# Shaping a nanobody against a RelE/StbE mRNA interferase

A surface that mixes charged and oily side chains poses a chemical problem: a binder must cover the nonpolar patches while finding partners for the polar groups it takes out of water. The site on the Desulfovibrio mRNA interferase RelE/StbE was such a surface, with a basic strand beside helices bearing both acidic and hydrophobic residues. All structures and binding outcomes described here were computed predictions, not measurements.

The target sequence: MLKRRVTKDADKAIDKMPDKQFCQIYDAMEALRVNPEPEDSKELISNIRPKRRRKDIGEYRIIYWYDDECLYIDVIGKRNDKEVYKQAKRKGII

The starting nanobody, numbered sequentially rather than by an antibody scheme: QVQLQESGGGLVQPGGSLRLSCAASGTTYSIFDMGWYRQAPGKERELVASIISGRLTKYAESVEGRFTISRDNVKNTLYLQMNSLKPEDTAMYYCRDEFDGSWGQGTQVTVSS

Predicted structure:
Amino acid sequence: MLKRRVTKDADKAIDKMPDKQFCQIYDAMEALRVNPEPEDSKELISNIRPKRRRKDIGEYRIIYWYDDECLYIDVIGKRNDKEVYKQAKRKGII
Amino acid sequence: QVQLQESGGGLVQPGGSLRLSCAASGTTYSIFDMGWYRQAPGKERELVASIISGRLTKYAESVEGRFTISRDNVKNTLYLQMNSLKPEDTAMYYCRDEFDGSWGQGTQVTVSS
């Protein structure tokens, strides 16, 4: 089971969530620690390394990557909101 | 590697209060999964309180209703508010990053009349 690191931006997004959505995101993050490449996740198309993946949970999207020891949560935001895309560009992951 | 530094310990009378702080540095990541532990002389280190995923809290039975764990997301600081202190709360208190296993240096809490 992978360790977990969460960016400050992703933490802030989690802190704002209503309880129901938080529980769904929590469960998704725990599942990603066990299997970081579930069938409903996708690689992002980018020349940036390490390659990031995305996983959608309800109205939210998690952008992440992982190595042998740790799951790294880069961005969490609403799927159809430019905020997720804008944060990813600002972090240089797309 | 996250670096953790506790502060706020001291000598206090029974029934008193203290607020411990744990400042995190040396990382660009959030302090997301954290715990407070304590170790009294001759005893094993024990969990006092934890906060997981920034929001989920758990407390040891011995501190129920008296201690409160909290976090300042902006300052990357973990807190332990300790009220109604008893002599049996005397211990060295440590904060820990629960997922990478990093420990702070500890801060002494002594409850004595």

Each candidate was built from the best design so far, the current lead, and compared with it.

## The three binding loops

The first candidate was T28V/S53K. The binder's Thr28, in CDR1, grazed target Lys8, while Ser53, in CDR2, hydrogen-bonded to target Arg4 and lay against Phe22 and Tyr26. With both mutations in place, the binder was predicted to underperform the starting design by far. No reliable pose emerged. A long, positive lysine near Arg4 may have been unwelcome, but the two mutations could not be separated.

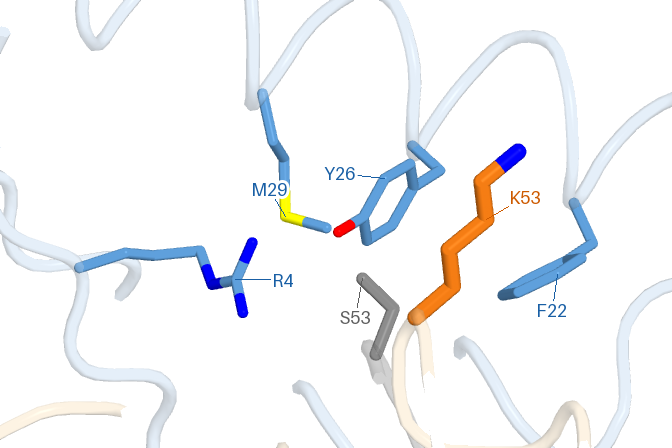
S53K near target Arg4, Phe22 and Tyr26, with the old side chain gray, the new one orange and target residues blue. Dashes in these pictures mark polar contacts in a single prediction; the text goes by what most predictions agree on, which may be fewer bonds.

F99N changed a CDR3 phenylalanine that rested on target Lys3, Arg4 and Arg33. The variant was predicted to gain affinity and became the current lead. Asn99 hydrogen-bonded to the backbone of Arg4, suggesting that this exposed strand suited a polar partner better than a ring.

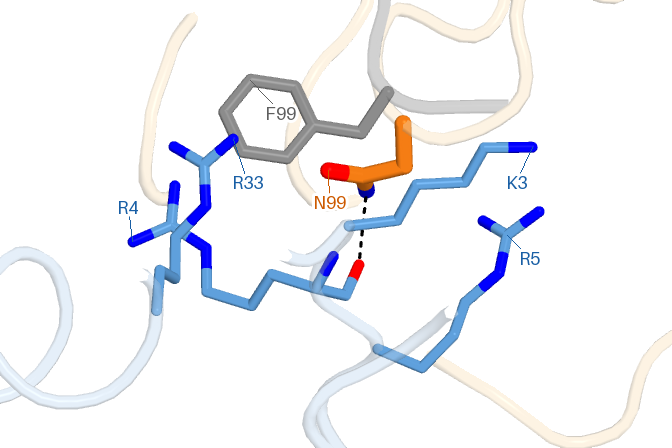
F99N beside target Lys3, Arg4, Arg5 and Arg33.

F32Y/D100N altered binder Phe32, which sat in CDR1 against target Arg4, Val6, Asp11, Ile14 and Met29, and CDR3's Asp100, which formed a salt bridge with target Arg5. Following these mutations, the binder was expected to bind far less tightly. Its placement was uncertain. Either a buried hydroxyl or the removed negative charge could have been responsible.

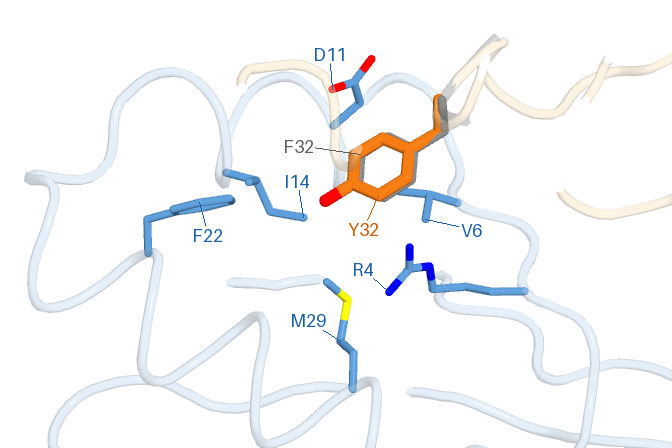
F32Y among target Arg4, Val6, Asp11, Ile14 and Met29.

## CDR1 between strand and helix

S30R replaced a binder serine that paired backbone to backbone with target Val6, touched Lys8 and hydrogen-bonded to Asp11. With arginine in place, the binder fell far behind the current lead in the prediction. The backbone pairing survived, but the bond to Asp11 vanished and a positive charge now stood near Lys8. The binder's framework residues Asn73 and Asn76 also lost hydrogen bonds to Lys8. Bulk and repulsion probably both contributed.

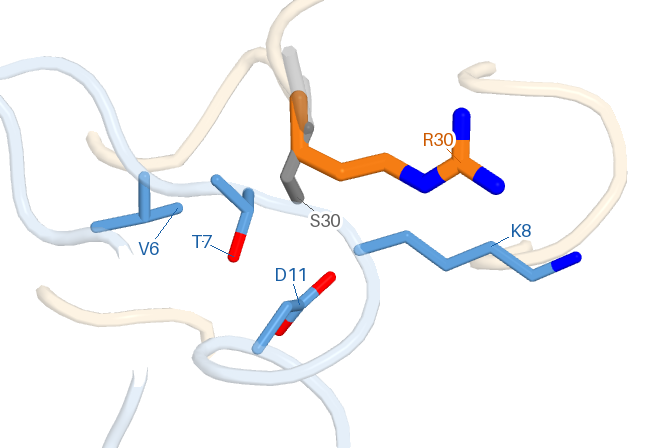
S30R beside target Val6, Lys8 and Asp11.

F32E put a carboxylate where the binder's ring had met target Val6, Ile14 and Met29. The variant was predicted to lose affinity. Glu32 formed a salt bridge with Arg4 and still touched Val6, but no longer reached Ile14 or Met29. The ion pair apparently could not repay the lost hydrophobic contact.

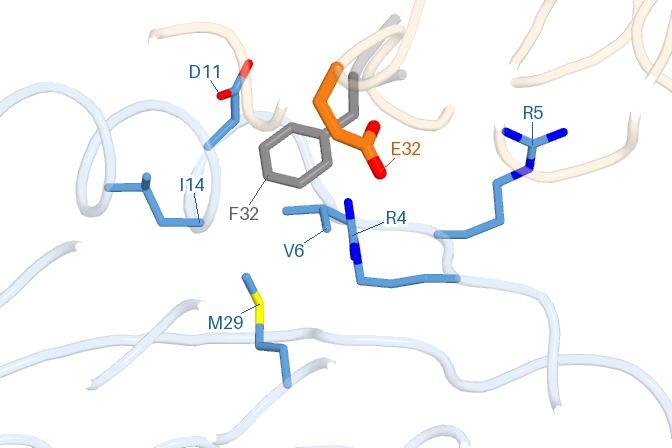
F32E with target Arg4, Val6, Ile14 and Met29.

Y29N shortened a CDR1 tyrosine that lay across target Arg5, Val6, Thr7 and Tyr72. Following this mutation, the modelled binder bound less tightly. Asn29 reached only Val6, which suggested that this stretch of the target needed a broad side chain to cover it.

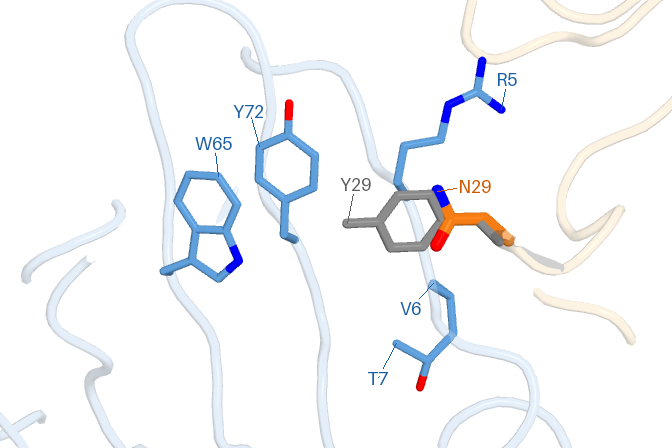
Y29N against target Arg5, Val6, Thr7 and Tyr72.

T28Y/F32V enlarged the binder residue that brushed target Lys8 and shrank the one seated in the hydrophobic patch. With these in place, the binder was computed to underperform the current lead. Tyr28 still hardly met Lys8, while Val32 retained only Val6 and Asp11, and binder Asn73 lost its hydrogen bonds to Lys8 and Asp11. An underfilled patch was plausible, though neither mutation was tested alone.

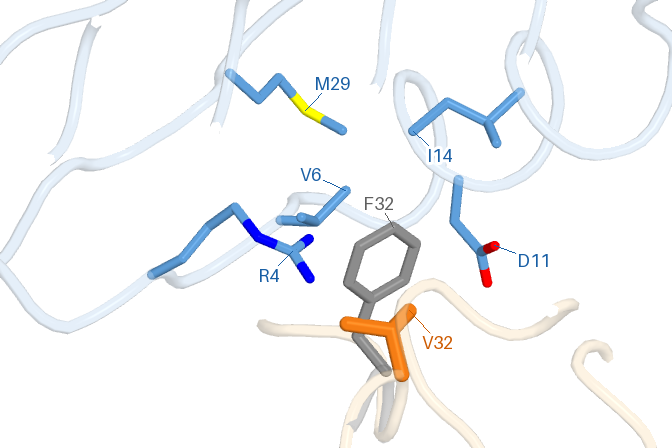
F32V facing target Val6, Asp11, Ile14 and Met29.

F32W placed a larger ring at the binder position facing target Val6, Ile14 and Met29. This variant was expected to lose affinity. Trp32 kept the phenylalanine's partners and added a hydrogen bond to Asp11, so the contacts did not explain the loss. The indole may simply have fitted less comfortably.

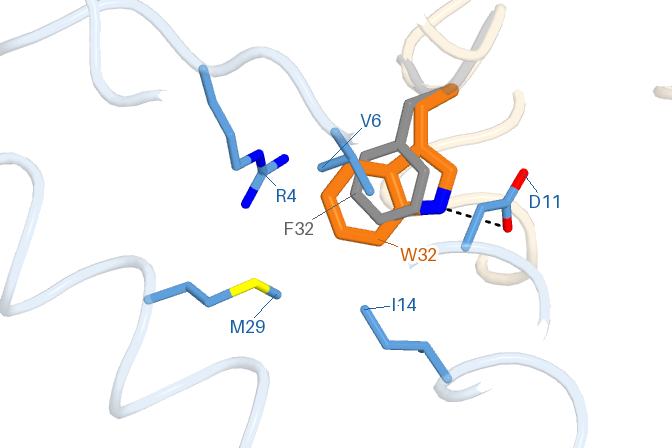
F32W among target Arg4, Val6, Asp11, Ile14 and Met29.

## Around the target's Arg4 and Asp11

D33F exchanged a CDR1 aspartate that formed a salt bridge with target Arg4. Following this mutation, the binder was predicted to bind more tightly, and it became the current lead. Phe33 lay against Arg4, and its neighbours rearranged. Binder Phe32 and Ile52 reached target Tyr26, Phe32 slipped off Ile14, and Ser53 left Arg4 and Tyr26 to hydrogen-bond with Asp11. An aromatic face can pair well with arginine at a lower desolvation cost than a carboxylate, although the rearrangement may have mattered as much.

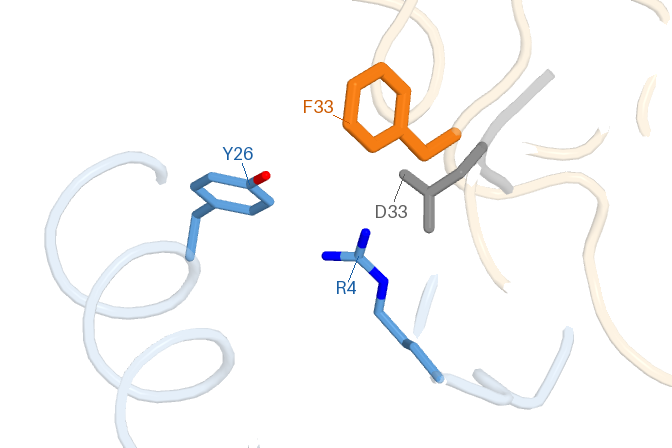
D33F near target Arg4 and Tyr26.

S30R was then tried on this new lead, whose serine still bonded to target Val6 and Asp11. With it in place, the binder again underperformed by a wide predicted margin. This time no dependable pose was found, consistent with arginine being poorly accommodated beside Lys8 in either background.

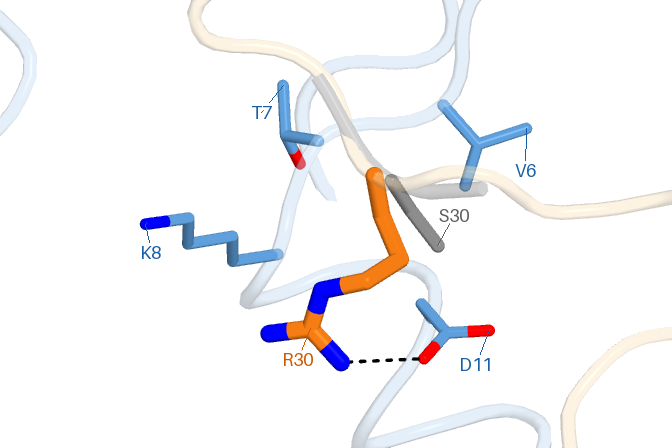
S30R near target Val6, Thr7, Lys8 and Asp11.

F32H/R55L changed the binder's Phe32, now also touching target Tyr26, and CDR2's Arg55. That arginine bonded to the target backbone at Ile14, Asp15 and Met17, touched Phe22 and formed a salt bridge with Asp19. The variant was predicted to lose much of its affinity, and its pose was unresolved. A polar imidazole in the hydrophobic patch was one suspect, but the pairing left the cause open.

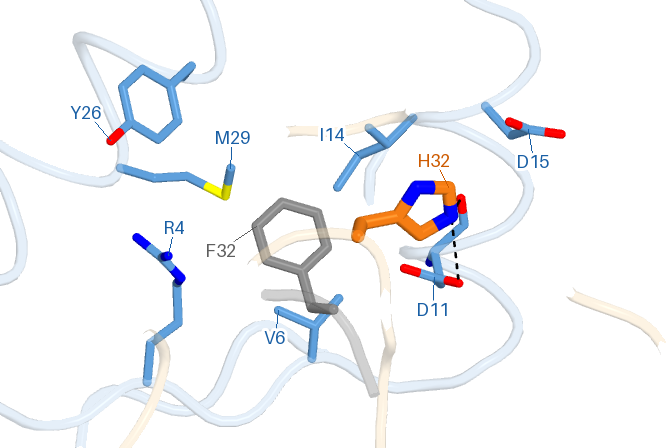
F32H with target Val6, Asp11, Ile14, Tyr26 and Met29.

S30Y offered an uncharged ring in place of the binder serine nestled among target Val6, Lys8 and Asp11. Following this mutation, the binder was expected to bind much less tightly. It could not be placed with confidence. Since tyrosine and arginine both fared badly, size or the loss of serine's short hydrogen bond seemed a better explanation than charge alone.

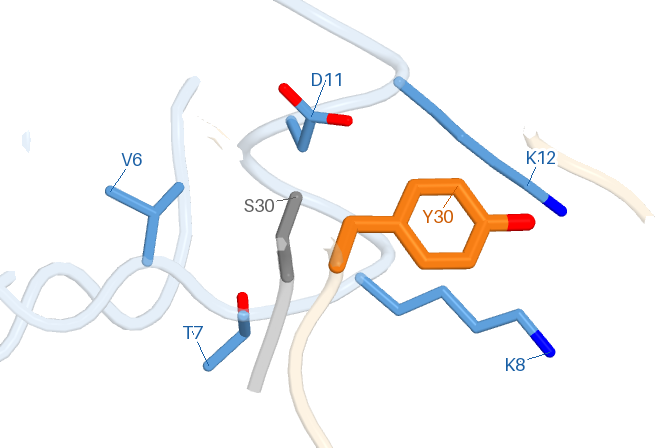
S30Y beside target Val6, Lys8, Asp11 and Lys12.

## The flanks of the site, from Tyr72 to Asp19

Y29W/G54D changed the binder tyrosine covering target Arg5, Val6, Thr7 and Tyr72, together with a CDR2 glycine that scarcely reached Asp15. With both in place, the binder was predicted to outperform the current lead, and it took over that role. Trp29 covered the same residues as the tyrosine. Asp54 made a backbone hydrogen bond to Asp15 despite their like charges, and binder Ser53 gained a bond to Asp15 too. The broader ring or the better-anchored loop could have helped, but neither could be credited alone.

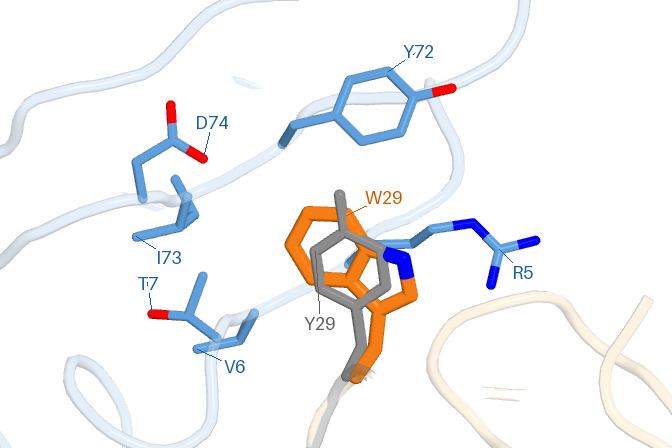
Y29W over target Arg5, Val6, Thr7 and Tyr72.

S53Y enlarged the binder serine that now bonded to target Asp11 and Asp15 and touched Phe22. The variant was computed to lose affinity. Tyr53 gave up both hydrogen bonds and reached Val6, Asp11, Ile14, Tyr26 and Met29, while binder Phe32 lost contact with Asp11, Tyr26 and Met29. The two rings apparently competed for one patch.

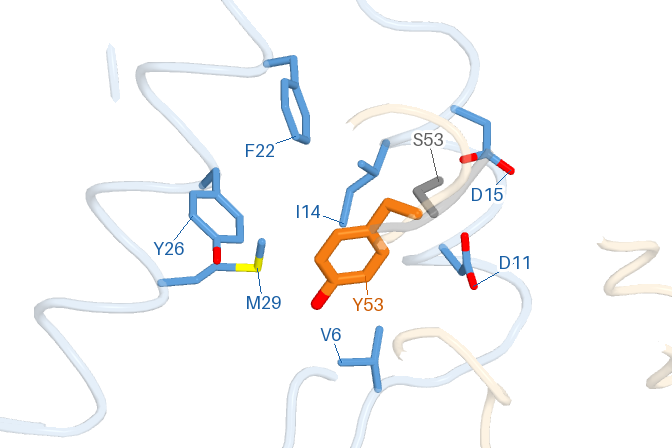
S53Y among target Asp11, Ile14, Asp15, Tyr26 and Met29.

R55H replaced the binder arginine that bonded to the target backbone, touched Asp15 and Phe22, and paired with Asp19. Following this mutation, the binder was predicted to bind about as tightly as the current lead, which was retained. His55 hydrogen-bonded to Asp19 and to the backbone of Ile14 and Met17, so it seemed able to do much of the same work.

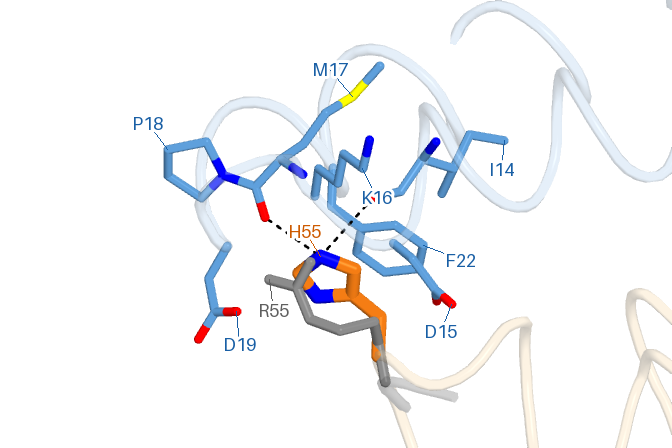
R55H beside target Ile14, Met17, Asp19 and Phe22.

R55I removed that arginine's polar end altogether, and with it the means of bonding to target Asp19 and the nearby backbone. With isoleucine in place, the modelled binder roughly matched the current lead, and the mutation was not kept. Ile55 rested on Ile14, Asp15 and Phe22, and binder Ile52 also reached Phe22. The salt bridge thus appeared dispensable, perhaps because nonpolar contact compensated.

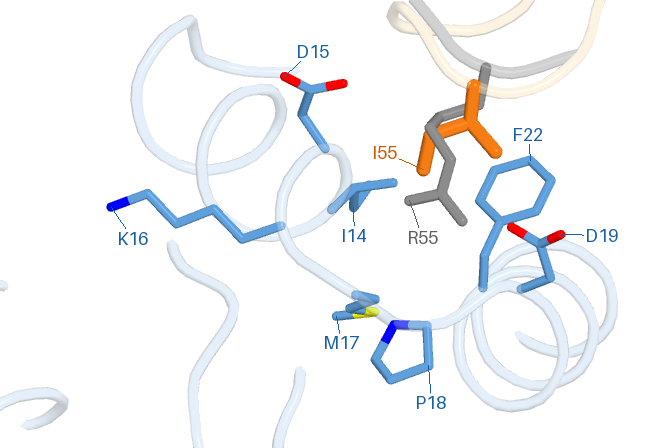
R55I near target Ile14, Asp15, Asp19 and Phe22.

S53T added a methyl group to the binder serine bridging target Asp11 and Asp15. The variant was expected to keep about the same affinity, so serine stayed. Thr53 lost the bond to Asp11 but kept the one to Asp15 and still touched Phe22. A small hydroxyl-bearing residue apparently sufficed.

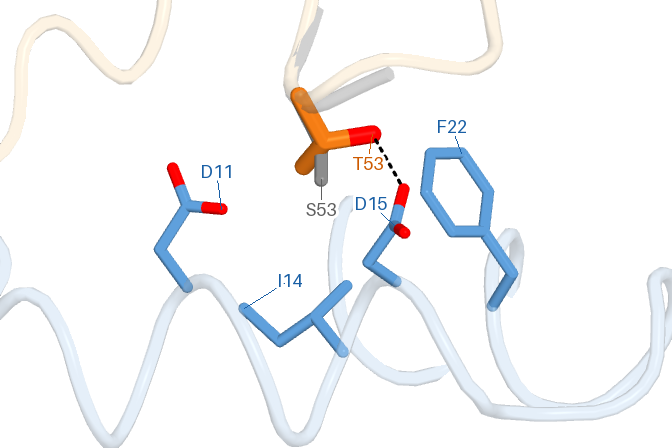
S53T with target Asp11, Asp15 and Phe22.

T28P/D54T altered the binder threonine at the fringe of target Lys8 and the aspartate whose backbone bonded to Asp15. Following these mutations, the binder was predicted to bind far less tightly. Thr54 hydrogen-bonded to Asp15 without the charge clash, and Pro28 remained peripheral. However, binder Ser53 lost its bond to Asp11, and Asn73 and Asn76 lost theirs to Lys8. Proline may have distorted CDR1, though its effect was not isolated.

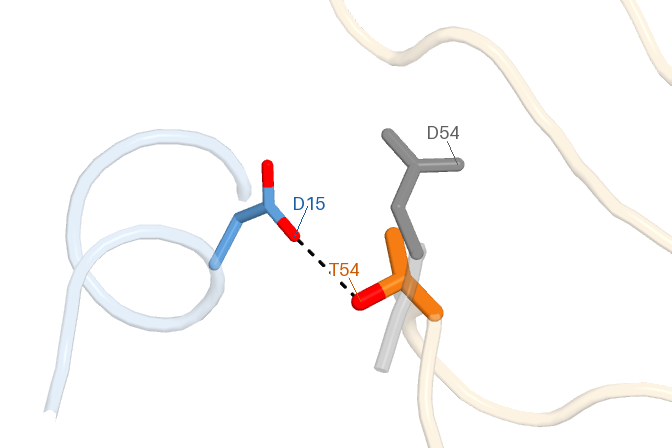
D54T next to target Asp15.

## The whole interface

The best design carried Y29W/D33F/G54D/F99N. It was predicted to bind far better than the starting nanobody, with a confidently modelled interface.

Its sequence: QVQLQESGGGLVQPGGSLRLSCAASGTTWSIFFMGWYRQAPGKERELVASIISDRLTKYAESVEGRFTISRDNVKNTLYLQMNSLKPEDTAMYYCRDENDGSWGQGTQVTVSS

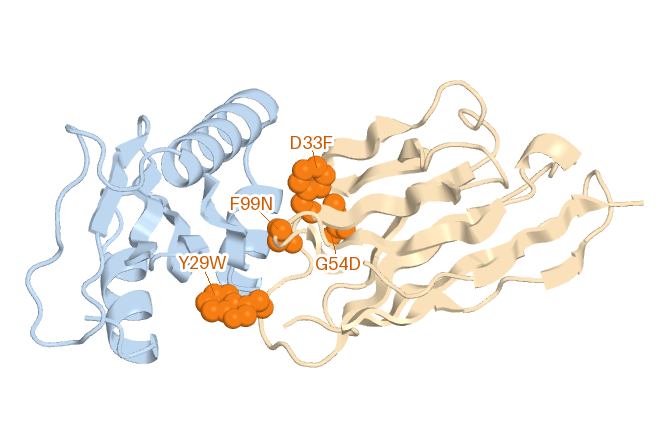
The final complex, with the target pale blue, the binder pale orange and side chains that differ from the start as orange spheres.

The predictions favored an aromatic CDR1 ringed by hydrogen bonds. Binder position 29 wanted a broad ring over target Arg5 to Thr7 and Tyr72. Position 32 did best with phenylalanine against Val6, Ile14, Tyr26 and Met29. Target Arg4 was better served by phenylalanine at 33 than by aspartate, and by asparagine at 99 bonding to its backbone.

The modelled interface also favored serine at binder position 30, paired with target Val6 and Asp11, and serine or threonine at 53, facing Asp15. Position 55 accepted arginine, histidine or isoleucine against Phe22, while the value of Asp54 alone remained unknown. The changes to avoid were bulk at 30 or 53, a small residue at 29, and a charged or larger one at 32. Loss of the framework's hydrogen bonds to target Lys8 was a further warning sign, repeatedly accompanying weaker predicted binding.